A leucine on one of the target's helices sat in the middle of this site, surrounded by side chains from the starting nanobody. The target was a LexA repressor DNA-binding domain-containing protein from the FCB group, possibly just one domain of it. All structures were predicted and all binding outcomes were scored from their interfaces, with nothing measured.

Target: MATTLSEDEKTILRYMIDLEDRGSEWPPARRIVTGTAIGSLRVEALLSTLALRGFVAAHPNLDEDPRYSVTSSGRQTLFKGGS

Starting nanobody: QVQLQESGGGLVQAGGSLRLSCAASGSVSSSNPMGWYRQAPGKEREFVAGITGSGLTVYADSVKGRFTISRDNAKNTVYLQMNSLKPEDTAVYYCAVLLGFRRGRISNPGPNVFYWGQGTQVTVSS

The two are predicted to dock like this:
């Protein structure tokens, strides 16, 4: 249901949405780290909490790190401002 | 395979406290994110609280300040301490683990793999 998004969570979601809207491939965590300048341990932790809430989906890859996409719920919660 | 065993539910007066436990076994490690969810009659299941392998916690707005999620990694068990309970907290509470895969293995089709417990009833009377 309603959950508050931290500023870092908003930054991550906006970055991922921007990539998706430009037609880019879903990013692995390391690209999110580089693109947001949020530390790698924090990005990985925040992707996990976003996934637990259904805002992000992890897409496993046999040969590479997982890639992440934003769900429709994630997009909706970002626009509500997640205070 | 994964097994989740919830316990600690029951009937409690408004303002009271309960502590839920979720013991995980099988292919669950301390690095797997886990969470608590709840479903009241006639409503959709909703997120309550979550904890990551590194110990970062997140809460639904409706329970912040009243509920605390914690994890005992040695016992592979997650707890939900519920204080200042309200009739609106009445629901079946489910524990879940996210079995996300970082490299080379997936046990189910689909982007995220959640495994759910059977649920425990919490009833808060006024």
């Amino acid at each position: 249901m309603a959950t508050t998004l931290s500023e870092d969570e908003k930054t991550i979601l906006r970055y991922m949405i921007d990539l998706e809207d430009r037609g880019s491939e879903w990013p692995p965590a390391r690209r999110i780290v580089t693109g947001t300048a949020i530390g790698s341990l924090r990005v990985e932790a925040l992707l996990s909490t976003l996934a637990l809430r259904g805002f992000v989906a992890a897409h496993p890859n046999l040969d590479e790190d997982p890639r992440y996409s934003v769900t429709s719920s994630g997009r909706q919660t970002l626009f509500k401002g997640g205070s | 395979q994964v097994q989740l065993q919830e316990s600690g539910g029951g009937l409690v007066q408004a303002g009271g406290s309960l502590r839920l436990s979720c013991a995980a076994s099988g292919s669950v490690s301390s690095s797997n994110p886990m969470g608590w969810y709840r479903q009241a009659p006639g409503k959709e299941r909703e997120f309550v609280a979550g904890i990551t392998g590194s110990g970062l916690t997140v809460y639904a707005d409706s329970v912040k300040g009243r509920f605390t999620i914690s994890r005992d990694n040695a016992k592979n068990t997650v707890y939900l301490q519920m204080n200042s309970l309200k009739p609106e907290d009445t629901a079946v509470y489910y524990c879940a683990v996210l079995l996300g895969f970082r490299r080379g293995r997936i046990s189910n089709p689909g982007p995220n793999v959640f495994y759910w417990g059977q649920g425990t009833q919490v009833t808060v009377s006024s």

Numbering is sequential along each chain, with no antibody scheme. The leucine was target L52. Binder P33, F47 and F114 packed against it, and binder Y37 hydrogen-bonded to its backbone. CDR2 lay along the same helix, while CDR3 reached the strand and loop around target A58 and P60. Every change below was made in the binder, on the baseline, meaning the best design so far, and changes were carried forward only where stated.

The first mutant combined T52E and R102S. T52 in CDR2 had packed on target S48, while R102 in CDR3 had no steady partner. Predicted affinity fell sharply, and no reliable pose emerged. A long, charged glutamate may have been hard to fit against the helix, though the changes were not separated.

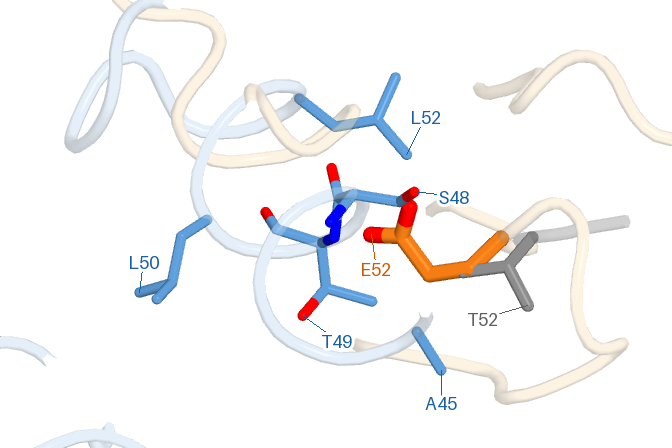
T52E near target A45, S48 and T49, with the old side chain gray, the new one orange and target residues blue. The close-ups each come from a single predicted structure, whose polar contacts are dashed; a bond that most other predictions lack is treated as absent in the text.

G50N, T52L and R102W came next. G50 in CDR2 had grazed target L52, T52 had rested on target S48, and R102 had lacked a steady contact. The combination was predicted to be severely damaging, leaving the pose uncertain. Both CDR2 changes added bulk beside the helix, so crowding was plausible.

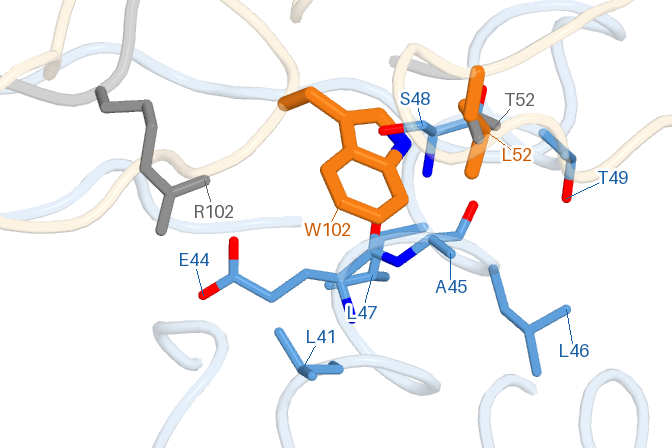
R102W and T52L on the earlier pose, with target residues including E44, A45 and S48.

S54T altered a CDR2 serine that brushed target A45, and P111I replaced a CDR3 proline packed on target H59. This mutant came out behind in the prediction. The pose shifted, with T54 still brushing target A45 and I111 only skimming target A58. Proline restricts the backbone, so removing it may have loosened the loop.

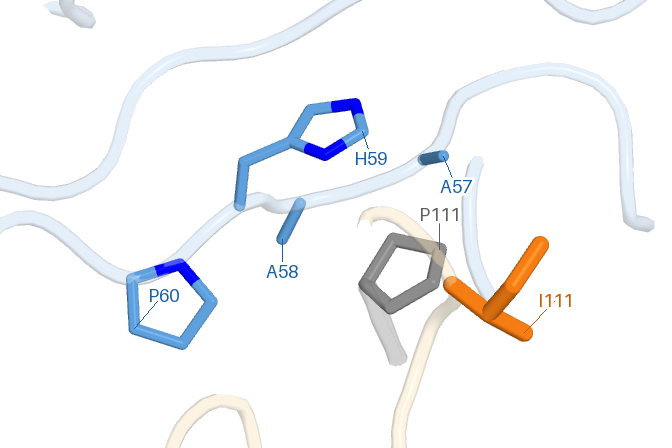
P111I beside target A57, A58, H59 and P60.

In the mutant with G50A, G104E and P111L, the old residues had respectively grazed target L52, grazed target L62 and packed on target H59. The result was a large predicted loss, with no dependable pose. Replacing two glycines and a proline could have disturbed the backbone in several places.

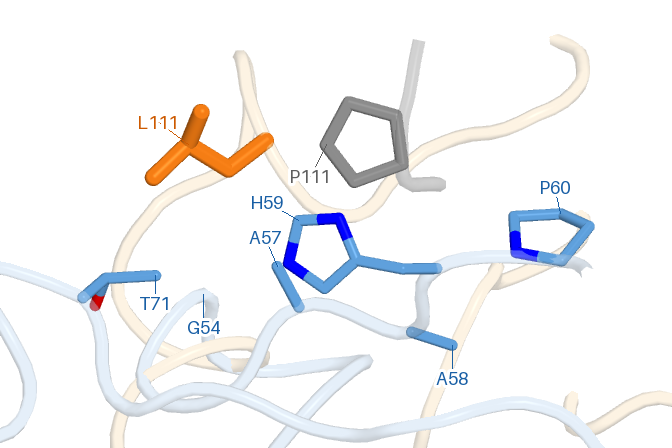
P111L on the earlier pose, near target A57, A58, H59 and P60.

G104R and S107A both lay in CDR3, where G104 had lightly touched target L62 and S107 had no steady partner. Predicted binding was improved, and this mutant became the baseline. Neither new residue held a steady contact, but binder N112 gained a backbone-to-backbone hydrogen bond with target A58. The benefit may have come indirectly through loop shape, and neither change could be credited alone.

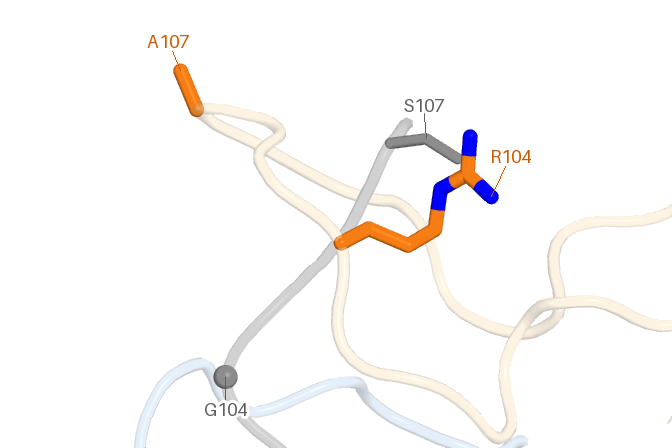
G104R and S107A, with no target residue close enough to be drawn.

T52N and V58Y changed CDR2 residues that had packed on the helix, T52 on target S48 and V58 on target T49 and R53. The pair fell far behind in the prediction and gave no convincing pose. Asparagine's amide or the much larger tyrosine ring may have disrupted a close fit.

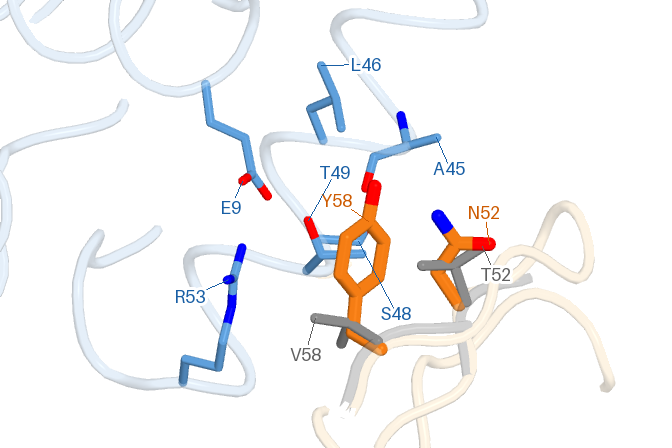
V58Y and T52N on the earlier pose, near target S48, T49 and R53.

T52Q was paired with F101I. T52 had touched target S48, and F101 in CDR3 lay in this baseline among target L47, S48, A51, A58 and Y68. Predicted affinity dropped steeply, and the binder could not be placed reliably. A longer side chain at binder 52 was again suspect, although isoleucine's branching near the backbone might also have fitted poorly.

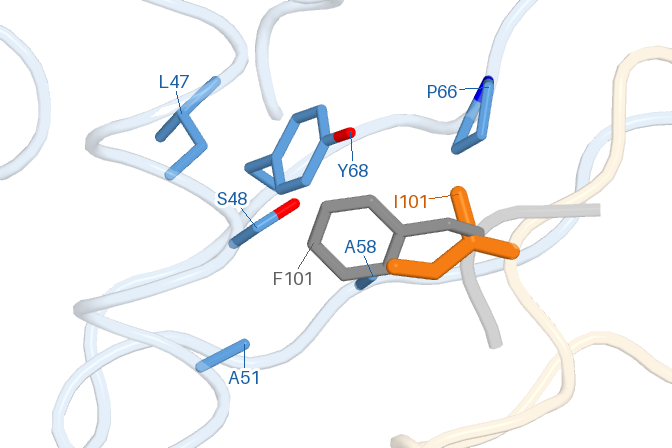
F101I among target L47, S48, A51, A58, P66 and Y68.

Another mutant carried G50Y, R103P and G110L. G50 had skimmed target L52, R103 had no steady contact, and G110 had skimmed target A58 and P60. The predicted loss was large, and the pose was unresolved. The glycines may have occupied spaces too tight for large side chains, and proline could have bent CDR3.

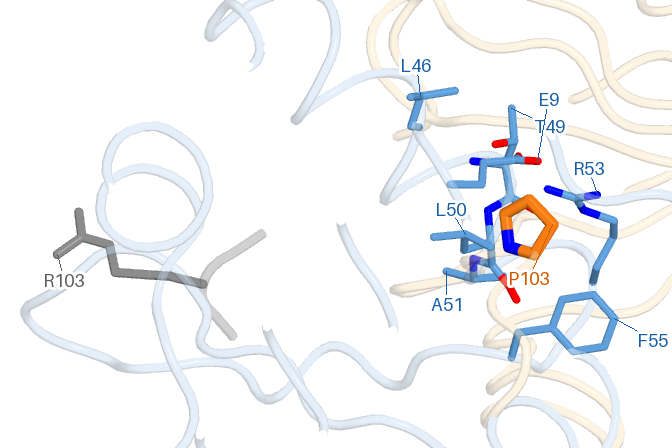
R103P on the earlier pose, with target residues including T49, L50 and R53.

L56R, L98I and G110S were tried together. L56 in CDR2 had packed on target A45 and T49, while in CDR3 L98 had brushed target A51 and L52, and G110 target A58 and P60. Predicted binding was greatly reduced, with no trustworthy pose. Arginine put a charge where leucine had made nonpolar contact, one possible cause among the three.

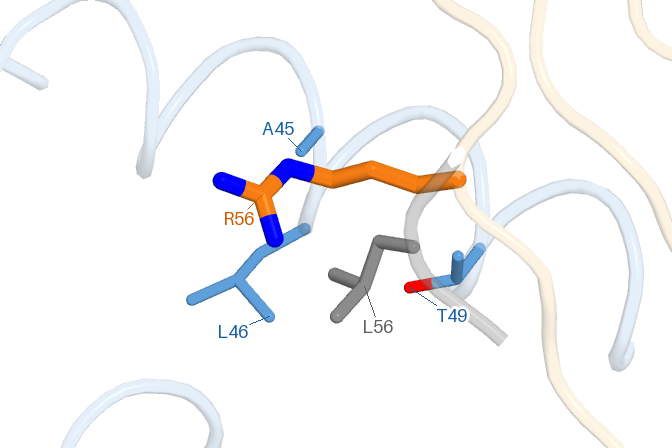
L56R beside target A45, L46 and T49.

L56I and F101W kept both positions hydrophobic. L56 had lain on target A45 and T49, and F101 in the patch between target L47 and Y68. The prediction showed a heavy loss. I56 kept only target A45, and W101 had no steady contact, suggesting that tryptophan was too large for the patch. Binder P33 also lost target S48, and framework D61 lost its backbone bond to target A2 and its packing on target T3.

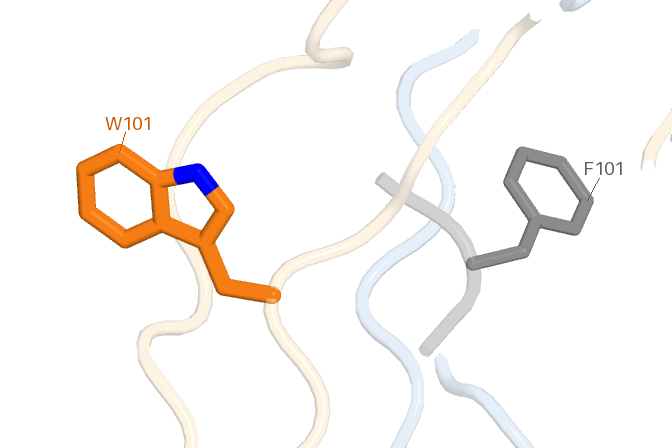
F101W, with no target residue near enough to be drawn.

In CDR1, P33R replaced a proline packed on target S48 and L52, and G35L a glycine that grazed target L52. Together they were predicted to be highly damaging, and no pose was well supported. The larger side chains probably left too little room for the central leucine.

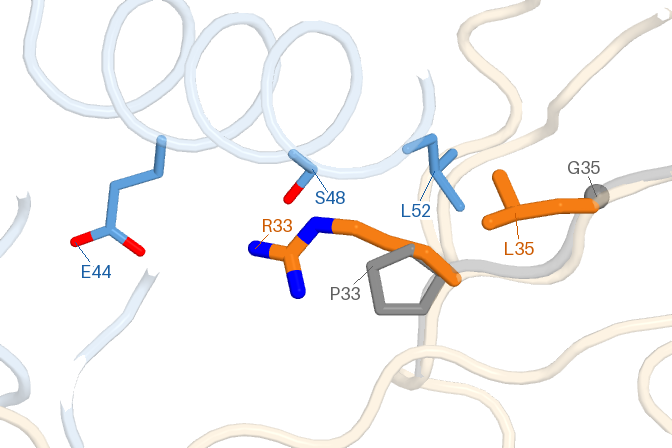
P33R and G35L on the earlier pose, beside target E44, S48 and L52.

T52S, F101L and I106T followed. T52 had packed on target S48, F101 had covered the patch around target A51 and A58, and I106 in CDR3 by now had no steady partner. Predicted affinity rose, and all three changes entered the baseline. S52 packed on target A45, and L101 on target A58. Binder L56 gained target L46 and binder R104 gained target P60, although binder D61 lost its backbone bond to target A2. The smaller side chains may have let the binder settle differently against the helix.

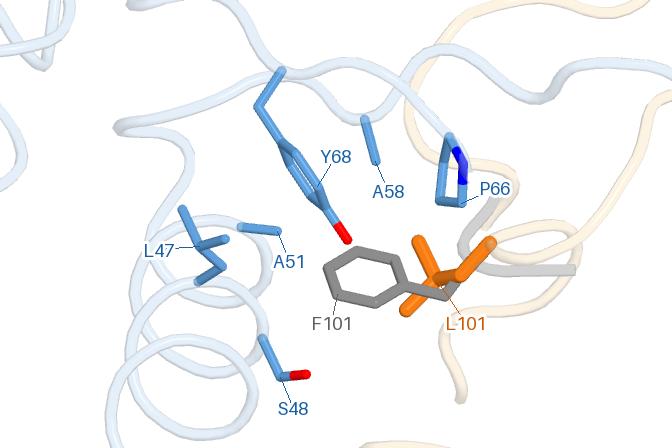
F101L with target L47, S48, A51, A58, P66 and Y68.

S52T restored the threonine, and L56V shortened its CDR2 neighbor. S52 had packed on target A45, and L56 on target A45 and L46. Predicted binding was reduced. T52 returned to target S48, V56 no longer reached target L46, and binder D61 lost its packing on target T3 and its bond to the target T4 backbone. Serine and leucine apparently suited this helix better as a pair.

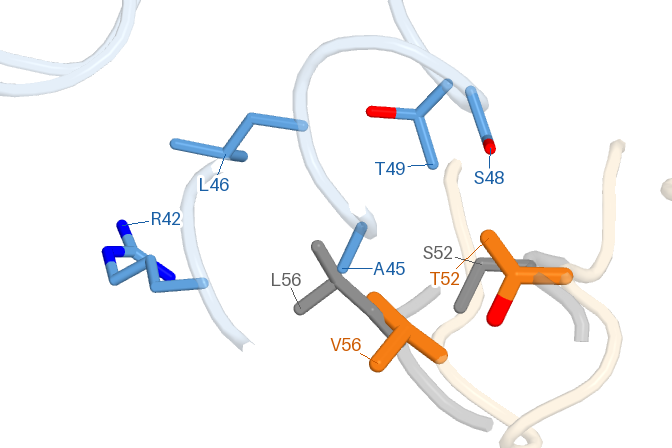
L56V and S52T near target A45, L46, S48 and T49.

M34F in CDR1 and G100I in CDR3 replaced residues that had only brushed target L52 and P60, respectively. The pair was predicted to be advantageous and became the baseline. F34 still only brushed target L52, whereas I100 packed on target A58 and P66. Covering that nonpolar surface was the likelier source of the gain, though it was not isolated.

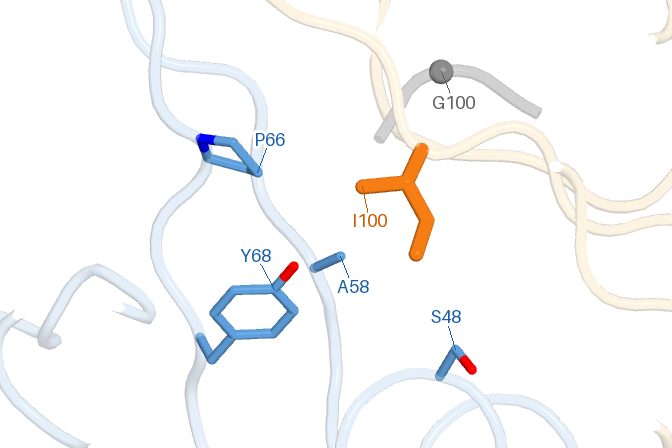
G100I with target S48, A58, P66 and Y68.

I51F, I100L and R102H were then combined. I51 in CDR2 had grazed target L52, I100 had packed on target A58 and P66, and R102 now had a salt bridge with target D65. The outcome was a predicted loss. F51 and L100 made only glancing contacts, H102 packed on target P60, and binder D61 lost contacts with target A2, T3 and T4. Histidine, shorter and mostly neutral, did not keep the salt bridge, which probably added to the cost of looser packing.

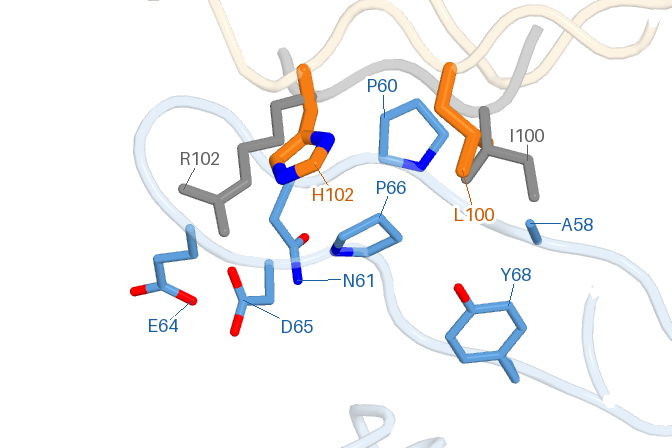
R102H and I100L near target A58, P60, D65 and P66.

L56M, I100L and F114A changed residues that had packed, respectively, on target A45 and L46, on target A58 and P66, and on target L52. This mutant came out far behind in the prediction. M56 kept its partners and added target T49, but L100 retained only target A58, and A114 in CDR3 had no steady contact. Removing an aromatic ring from the central leucine was the likeliest cause, perhaps compounded by the change at binder 100.

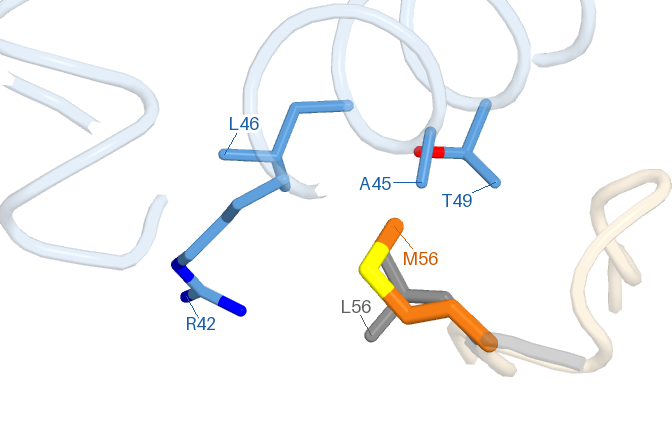
L56M beside target R42, A45, L46 and T49.

The best design carried M34F, T52S, G100I, F101L, G104R, I106T and S107A. Its predicted binding was far better than the starting nanobody's, and its interface was modelled with confidence.

Final nanobody: QVQLQESGGGLVQAGGSLRLSCAASGSVSSSNPFGWYRQAPGKEREFVAGISGSGLTVYADSVKGRFTISRDNAKNTVYLQMNSLKPEDTAVYYCAVLLILRRRRTANPGPNVFYWGQGTQVTVSS

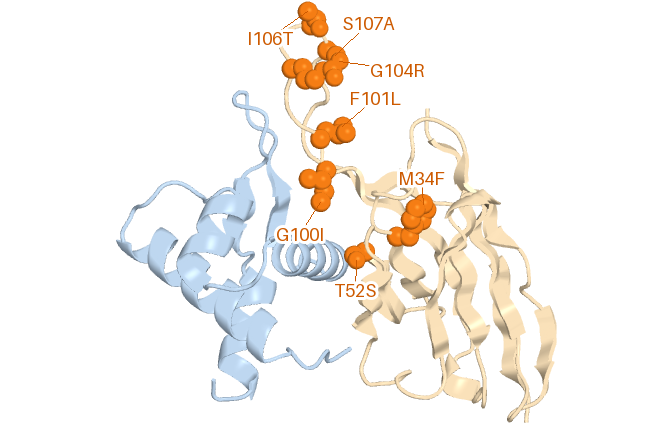
The whole final complex, with the target pale blue, the binder pale orange and side chains that differ from the start as orange spheres.

The predictions favored enclosing target L52 with binder P33 and the aromatic F47 and F114, with binder Y37 bonding to its backbone. Along that helix they favored a small serine at binder 52, leucine at 56 against target A45 and L46, and valine at 58 against target T49 and R53. In CDR3 they favored isoleucine at 100 on target A58 and P66, a moderately sized leucine at 101, and arginine at 102 opposite target D65. Binder R103 packed on the target loop from P60 to L62, binder N112 bonded to the backbone of target A58, and binder D61 held the target's N-terminus.

Because changes always came in groups, the cautions were inferences. The predictions disfavored mutants that put anything larger than threonine at binder 52, tryptophan at 101 or alanine at 114, and those that replaced binder G35, G50, G110, P33, P111 or L56. Overall they favored compact side chains against the helix and well-fitted hydrophobic ones on the neighboring strand and loop.